# Mutating a minibinder against a DUF6968 protein

The target is a DUF6968 domain-containing protein from Actinomycetes, possibly just one domain of it.

Target sequence: MATTDELGETVAERLLEAVAPDGTRTPVTVRLGRPRPDDSSAHGDWCCPCRIVGLGEDIVTVAFGVDSLQALLLGVYKVRLTLEERARAAGVRLEWLERMDLALEVVPVPRDLEATDTPTADGLPAGLPRPPVAPGSA

Starting binder sequence: VNFLELKNPRVYREHSPEERIAALEKALDEDPDIVSTADGEFALYVLTYEFGMEEAAEIVRRR

Backbone model:
């Protein structure tokens, strides 16, 4: 299992700043690694490695999912929660582009019991208005 | 089974509904604030919304 704790290829990165009460600003880097199959799963599950540098412990953790997209989306959510906890523990606030909004919102969508709707990562129902126009309309 | 490990779908599938409930209840007994931690909040979300463990949110709400 040691090999599953490596970040691997970074597929997404965001640079934030931690701002202390005295105004001191220090960089915080978020990285998401390429989702990869979870070799310990008999069901074809995936994991997405995540790393936060500059705020708290610098370790690689993973978010699990039943496919690569679920793992990636849950990785973003895990990072958001982890950043919030670490900022609180360190007594700092986090900023992105000098804003308090880190733009890491992943809103849950309630699971449909018997419906055919497919949930989206941002919490909106599947089938939002304006589906793509088919090519060749001319 | 550890409550925080249930967020892994492999671990989740390996345990019965009764075992999953007991793991959450034990975690809350040992640390009532566990679901306010990043790891606990994440696990609770996965169990409730991704895996459909309807009992998870209710158990936390009643505590």
């Amino acid at each position: 299992m040691a090999t599953t704790d490596e970040l691997g290829e970074t597929v997404a990165e965001r640079l934030l700043e931690a701002v202390a009460p005295d105004g001191t600003r220090t960089p915080v880097t978020v990285r998401l690694g390429r989702p990869r199959p979870d070799d310990s799963s008999a069901h074809g599950d995936w994991c997405c490695p995540c790393r936060i540098v500059g705020l708290g412990e610098d370790i690689v953790t993973v978010a699990f999912g039943v496919d690569s997209l679920q793992a990636l989306l849950l990785g973003v959510y895990k990072v958001r929660l982890t950043l919030e906890e670490r900022a609180r523990a360190a007594g700092v606030r986090l900023e992105w582009l000098e804003r308090m909004d880190l733009a890491l919102e992943v809103v849950p969508v309630p699971r449909d019991l018997e419906a055919t709707d497919t949930p989206t990562a941002d919490g909106l129902p599947a089938g939002l208005p304006r589906p793509p126009v088919a090519p060749g309309s001319a | 089974v550890n409550f925080l490990e249930l967020k892994n779908p492999r671990v989740y599938r390996e345990h019965s509904p009764e075992e999953r409930i007991a793991a959450l209840e034990k975690a809350l007994d040992e640390d009532p604030d566990i679901v306010s931690t990043a790891d606990g909040e994440f696990a609770l979300y996965v169990l409730t919304y991704e895996f459909g463990m309807e009992e998870a949110a209710e158990i936390v709400r009643r505590r």

Every structure and binding change here is computed, not measured.

## 1. Position 42

Does p.Phe42Asp undermine what the starting binder does well? Yes, predicted binding falls. Phe42, in the binder's third helix, rests against target Leu74, Tyr77, Lys78 and Leu81, and with aspartate the model cannot place the binder reliably. A short, charged side chain probably suits this largely hydrophobic patch poorly.

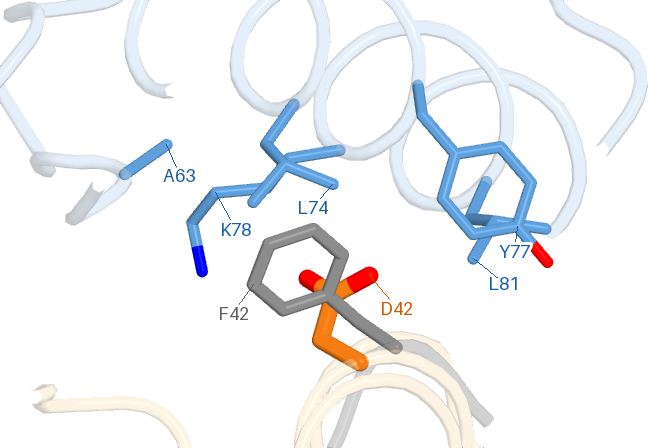
Close-up of p.Phe42Asp on the earlier pose, with the old side chain gray, the new one orange, and target residues including Leu74, Tyr77 and Leu81 blue. Throughout, dashed lines are the polar contacts of just the one model drawn; the discussion ignores those that don't recur across predictions.

## 2. Positions 9, 10 and 38

Does predicted binding rise after p.Pro9Arg, p.Arg10Trp and p.Ala38Pro? No, it falls, and the docking becomes uncertain. In the binder's first helix, Pro9 nestles against target Asp45, Phe64 and Val66, while Arg10 only grazes the target. Ala38, in the third helix, touches target Leu81 and hydrogen-bonds to Glu85 through its backbone. Proline lacks an amide hydrogen and could break that bond, though any of these mutations may be responsible.

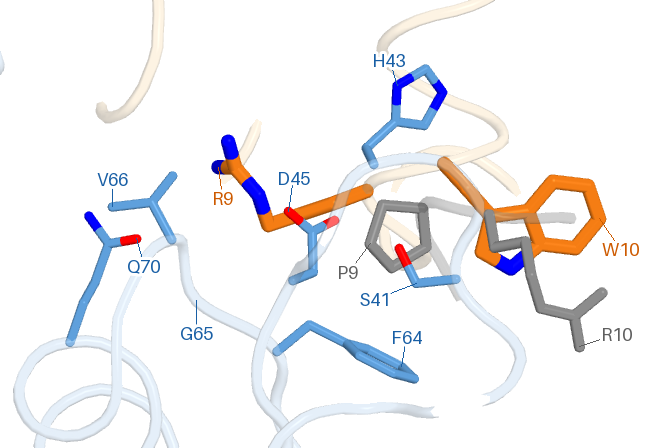
p.Pro9Arg and p.Arg10Trp, with target Asp45, Phe64 and Val66.

## 3. Positions 10, 13 and 41

Do p.Arg10Tyr, p.Arg13Gly and p.Glu41Trp improve binding? No, the prediction worsens, with no dependable binding mode. Binder Arg13 lies against target His43 and forms a salt bridge with Asp45, which glycine cannot do. The variant also puts rings at the peripheral position 10 and at 41, where glutamate touches target Leu81, so the blame cannot be assigned.

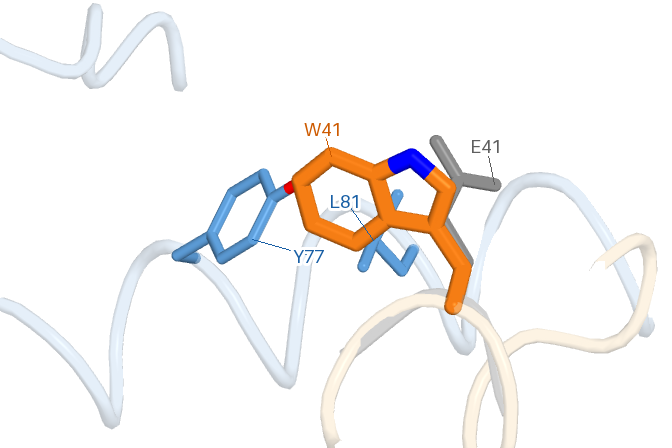
p.Glu41Trp on the earlier pose, with target Tyr77 and Leu81.

## 4. Position 36

Does p.Ser36Val make a better binder? No, a worse one in the model, which loses confidence in the arrangement. Ser36 sits in a binder loop with no lasting target contact, so contacts do not explain this. Branched valine may disturb the loop's shape.

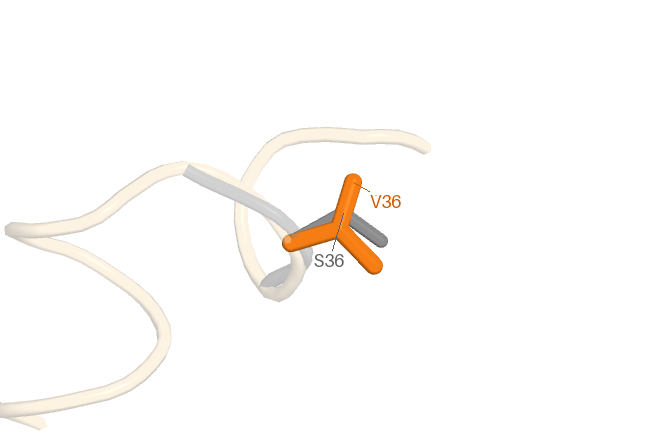
p.Ser36Val on the earlier pose, with no target residue close enough to show.

## 5. Position 46

Would p.Val46Ala help or hurt the predicted interaction? It hurts. Val46, on the binder's third helix, leans on target Leu74, and the alanine variant has no clear docking position. Losing two methyl groups plausibly loosens this hydrophobic fit.

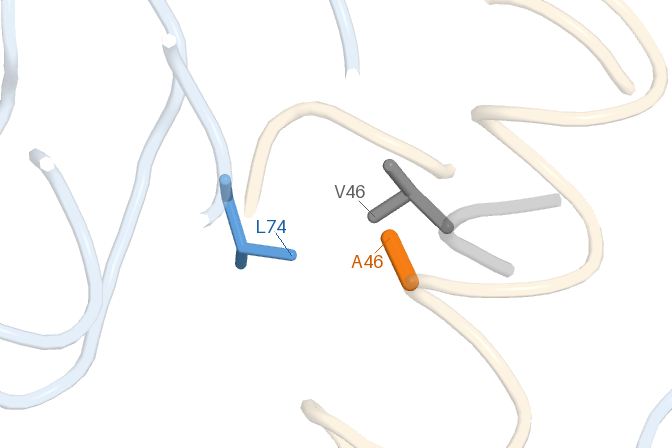
p.Val46Ala beside target Leu74.

## 6. Positions 13, 42 and 54

What do p.Arg13Ile, p.Phe42Gln and p.Glu54Ile do to predicted affinity? They reduce it, leaving the complex ill-defined. Isoleucine cannot replace the binder's salt bridge to target Asp45, and glutamine brings a polar amide to the patch around target Leu74 and Leu81. Either could matter, as could the change at Glu54, which has no steady contact from the binder's fourth helix.

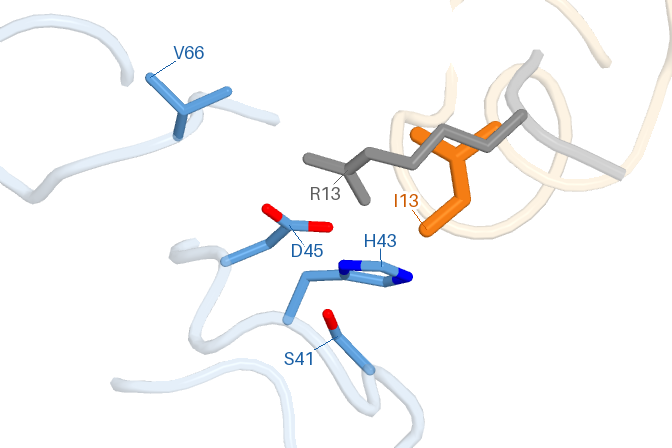
p.Arg13Ile on the earlier pose, with target His43 and Asp45.

## 7. Position 34

Does p.Ile34Glu undermine the running best, still the starting design? Yes, it is predicted to bind less well, and its placement is unreliable. Ile34 lies in a binder loop without a stable target contact. Perhaps its hydrophobic side chain supports the binder's own fold.

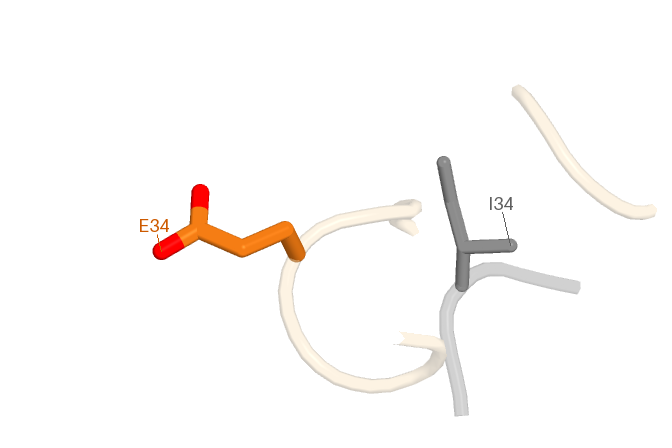
p.Ile34Glu on the earlier pose, with no target residue near enough to draw.

## 8. Position 38

Does computed binding rise after p.Ala38Ser? No, it stays about flat, and the mutation is not kept. Serine preserves the binder's contacts with target Leu81 and Glu85, including the backbone hydrogen bond, and adds a side-chain bond to Glu85. Binder Arg10 also reaches target Ser40, and Tyr45 reaches Val107. The new bond may merely replace one to water.

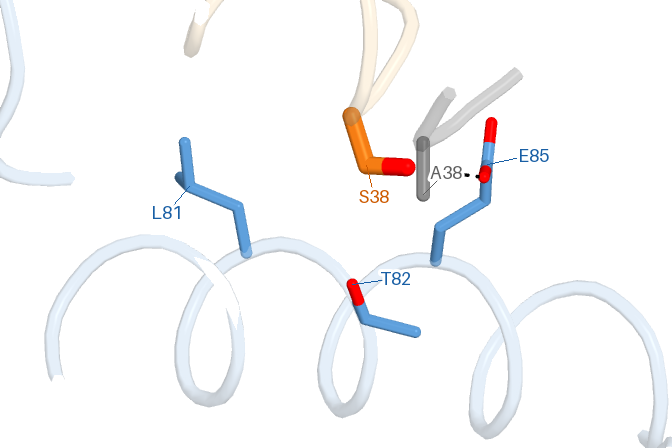
p.Ala38Ser with target Leu81, Thr82 and Glu85.

## 9. Positions 48 and 53

Do p.Thr48Val and p.Met53Gln improve binding? No, they are predicted to weaken it, and no trustworthy pose emerges. Neither Thr48, in the binder's third helix, nor Met53, in the following loop, touches the target consistently, so the contacts offer no explanation.

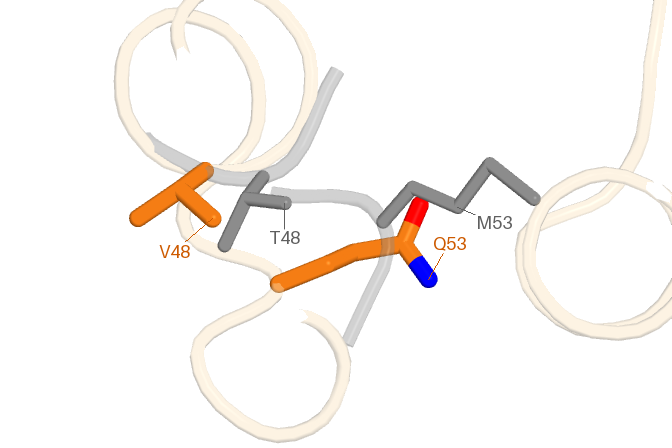
p.Thr48Val and p.Met53Gln, with no target residue close enough to show.

## 10. Positions 46, 51 and 52

Do p.Val46Ile, p.Phe51Glu and p.Gly52Tyr make a better binder? No, the model favors it less and cannot dock it convincingly. Isoleucine adds bulk where binder Val46 meets target Leu74. Phe51 and Gly52 make no steady target contact, but a new charge at the helix end, or losing the loop's flexible glycine, could alter the fold. The effects cannot be separated.

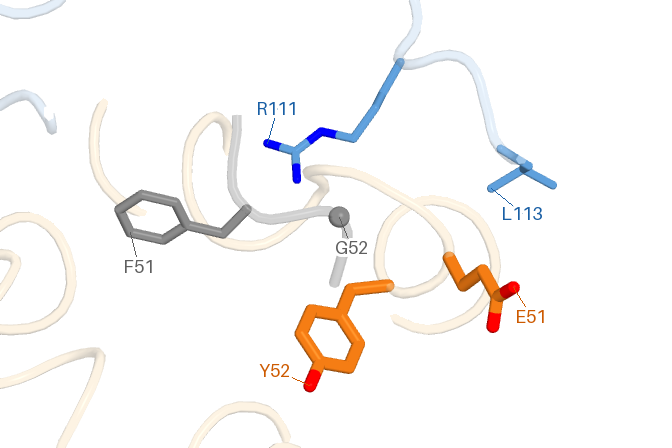
p.Gly52Tyr and p.Phe51Glu on the earlier pose, with target Arg111 and Leu113.

## 11. Positions 7, 48 and 53

Would p.Lys7Asp, p.Thr48Val and p.Met53Gln help or hurt? They help greatly in the prediction, and this variant becomes the running best. The binder repositions, with Val48 and Gln53 still making no steady contact. Since that pair does worse on its own in variant 9, Asp7 makes the difference in this background.

Both lysine and aspartate at this binder loop position only brush target Phe64 and Lys78. Replacing a positive charge with a negative one near Lys78 may turn repulsion into attraction, which needs no close contact.

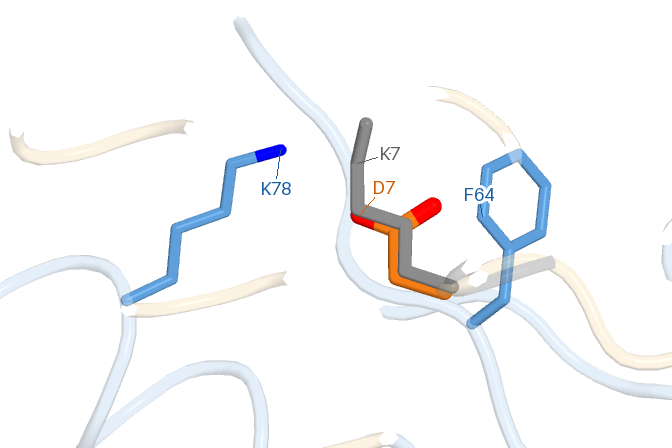
p.Lys7Asp near target Phe64 and Lys78, with the old binder laid onto the new pose.

## 12. Positions 12 and 56

What do p.Tyr12Phe and p.Ala56Leu do to predicted affinity? They raise it, and both join the running best. These positions, in the binder's first and fourth helices, have no persistent target contact before or after, although the pose moves. The more hydrophobic side chains might firm up the binder's core, but neither is tested alone.

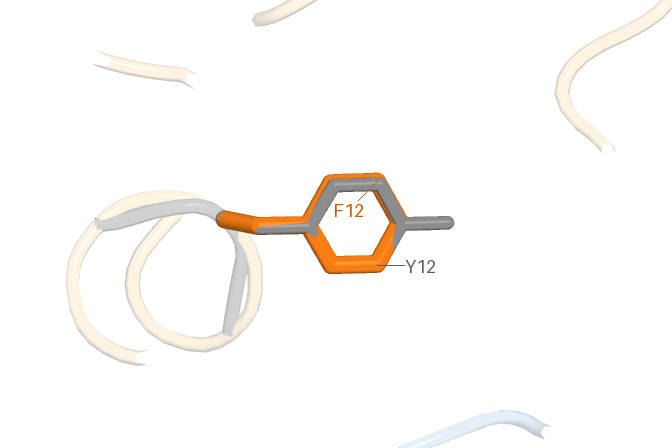
p.Tyr12Phe, with the old binder on the new pose and no target residue near enough to draw.

## 13. Position 42

Does p.Phe42Leu undermine the running best? No, it keeps pace in predicted binding, though it is not adopted. The binder adjusts its position, and leucine holds on to target Tyr77 and Lys78 while losing Leu74 and Leu81. Given the poorer aspartate and glutamine variants, hydrophobic character may matter more here than a ring, although those are made in the starting background.

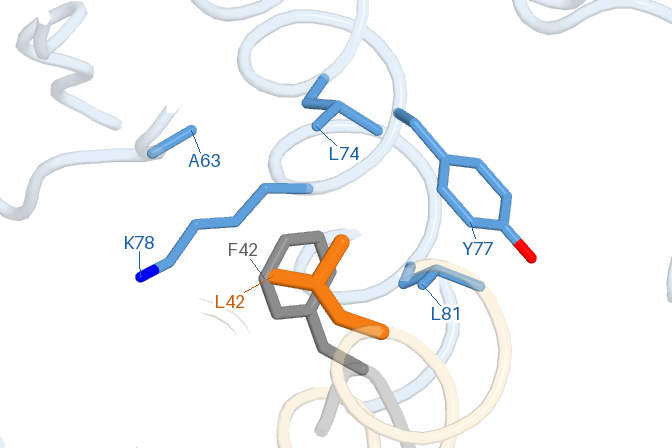
p.Phe42Leu with target Leu74, Tyr77, Lys78 and Leu81.

## 14. Positions 9 and 13

Does predicted binding rise after p.Pro9Lys and p.Arg13Lys? No, it falls sharply, and the binder's placement becomes doubtful. Flexible lysine replaces the compact proline against target Asp45, Phe64 and Val66. Binder Arg13 here hydrogen-bonds to target His43 as well as pairing with Asp45, and lysine keeps the charge but may be unable to serve both. Either mutation could cause the drop.

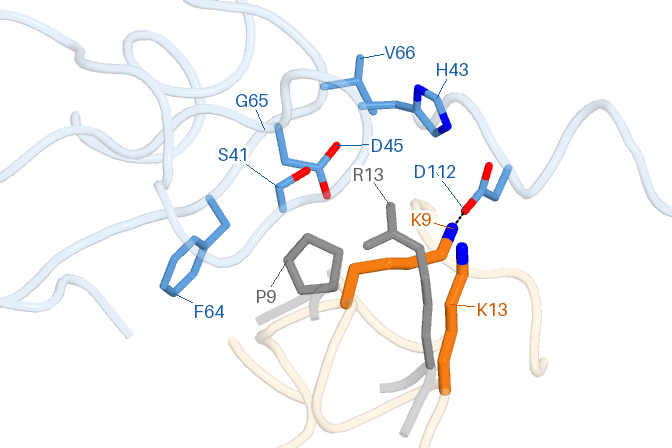
p.Pro9Lys and p.Arg13Lys, with target His43, Asp45, Phe64 and Val66.

## 15. Position 51

Does p.Phe51Tyr improve predicted binding? Yes, and it enters the running best. Phenylalanine at the end of the binder's third helix has no steady target contact. With a shift in pose, tyrosine settles against target Val66 and hydrogen-bonds to Gln70. The added hydroxyl probably anchors the ring where nonpolar and polar target residues meet.

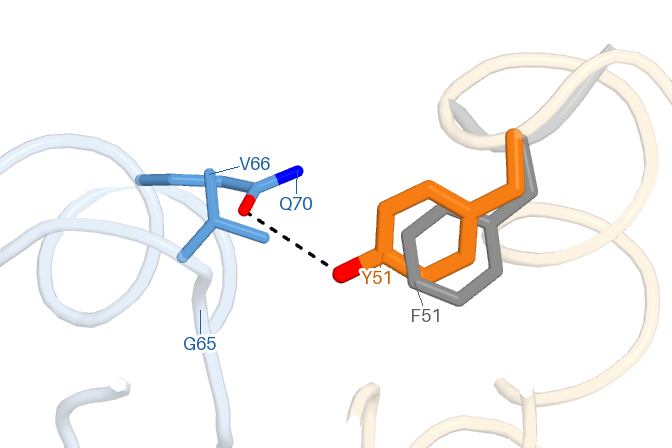
p.Phe51Tyr with target Gly65, Val66 and Gln70, the old binder laid onto the new pose.

## 16. Positions 10 and 50

Do p.Arg10Gln and p.Glu50Arg make a better binder? No, a far worse one by prediction. Binder Gln10 gains a hydrogen bond to the backbone of target Ser40. Arg50 keeps glutamate's bond to target Gln70 but trades contact with Leu74 for Gly65 and Gln70.

As the binder shifts, its Ala38 picks up target Thr82, but Pro9 loses Val66, and Tyr51 loses both Val66 and Gln70. The long arginine may displace its neighbor, though it is not tested alone.

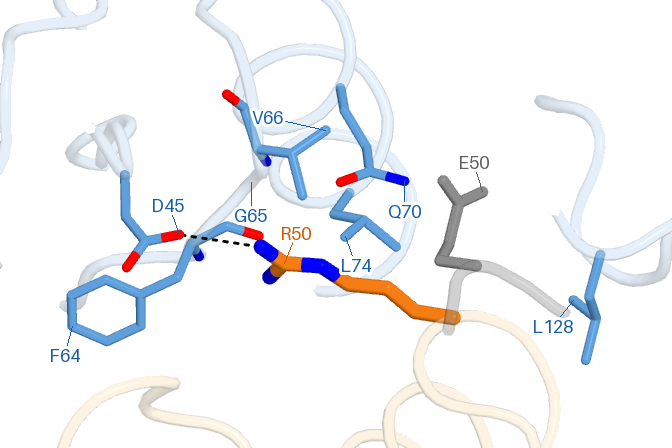
p.Glu50Arg with target Gly65, Val66, Gln70 and Leu74.

## 17. Positions 49 and 51

Would p.Tyr49Phe and p.Tyr51Leu help or hurt? They hurt the predicted interaction badly. Binder Tyr49 initially contacts target Pro108 but has no steady partner in the running best, and phenylalanine merely skims Pro110. The pose changes and binder Arg10 meets target Ser40, while Leu51 retains neither Val66 nor Gln70. That loss fits variant 15, although position 49 may contribute.

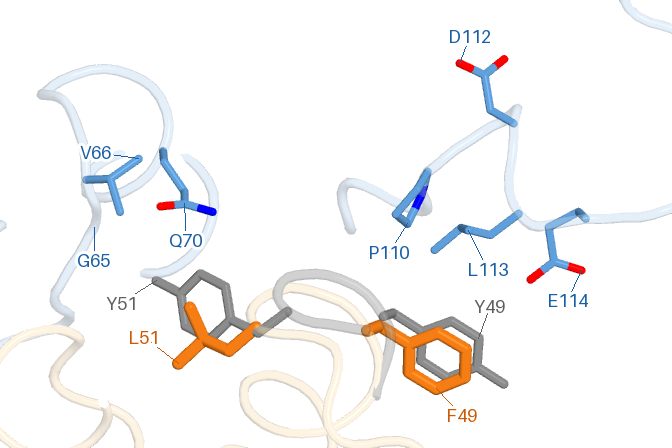
p.Tyr49Phe and p.Tyr51Leu, with target Val66, Gln70 and Pro110.

## 18. Positions 8 and 57

What do p.Asn8Phe and p.Ala57Met do to predicted affinity? They reduce it greatly. Phe8 touches target Phe64 from the binder's loop, as asparagine does, and position 57 in the fourth helix still has no regular contact. However, the binder moves and its Tyr51 loses the hydrogen bond to target Gln70. Extra bulk at either site could be the cause.

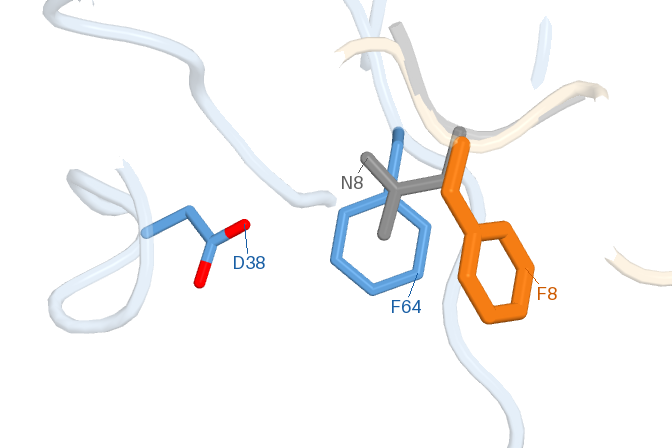
p.Asn8Phe with target Asp38 and Phe64.

## What the predictions favor

The best design is variant 15, which carries p.Lys7Asp, p.Tyr12Phe, p.Thr48Val, p.Phe51Tyr, p.Met53Gln and p.Ala56Leu. It is predicted to bind far better than the start, with a confidently modelled interface.

Final binder sequence: VNFLELDNPRVFREHSPEERIAALEKALDEDPDIVSTADGEFALYVLVYEYGQEELAEIVRRR

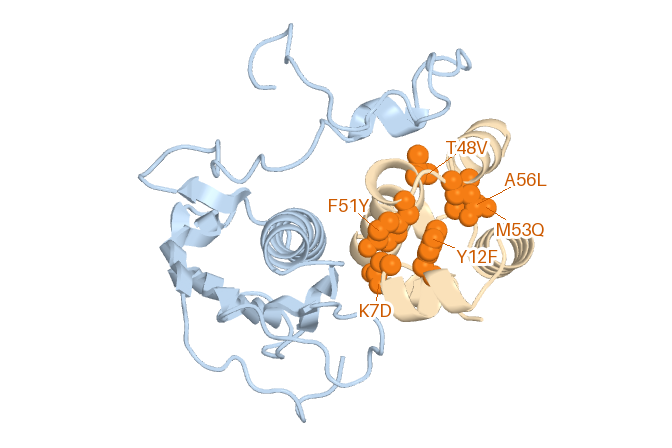
The final complex, with the target pale blue, the binder pale orange and the mutated side chains as orange spheres.

The predictions favor a binder helix covering target Leu74, Tyr77, Lys78 and Leu81. That means phenylalanine or leucine at binder position 42 and valine at 46, flanked by Glu41 and Tyr45. At one end, a small alanine or serine at 38 offers a backbone hydrogen bond to target Glu85. At the other, Glu50 and Tyr51 bond to target Gln70, with the tyrosine also covering Val66.

Nearby, the favored design keeps binder Asn8 and Pro9 against target Phe64, and Arg13 paired with target Asp45, though these are only ever changed alongside other positions. It also has an acidic residue at 7, near target Lys78, tested only with Val48 and Gln53, and the hydrophobic pair Phe12 and Leu56.

The predictions argue against aspartate at binder position 42, alanine at 46, and combinations that replace Pro9 or Arg13 or pull Tyr51 away from target Gln70. They also disfavor glutamate at 34 and valine at 36, even though neither loop position steadily touches the target.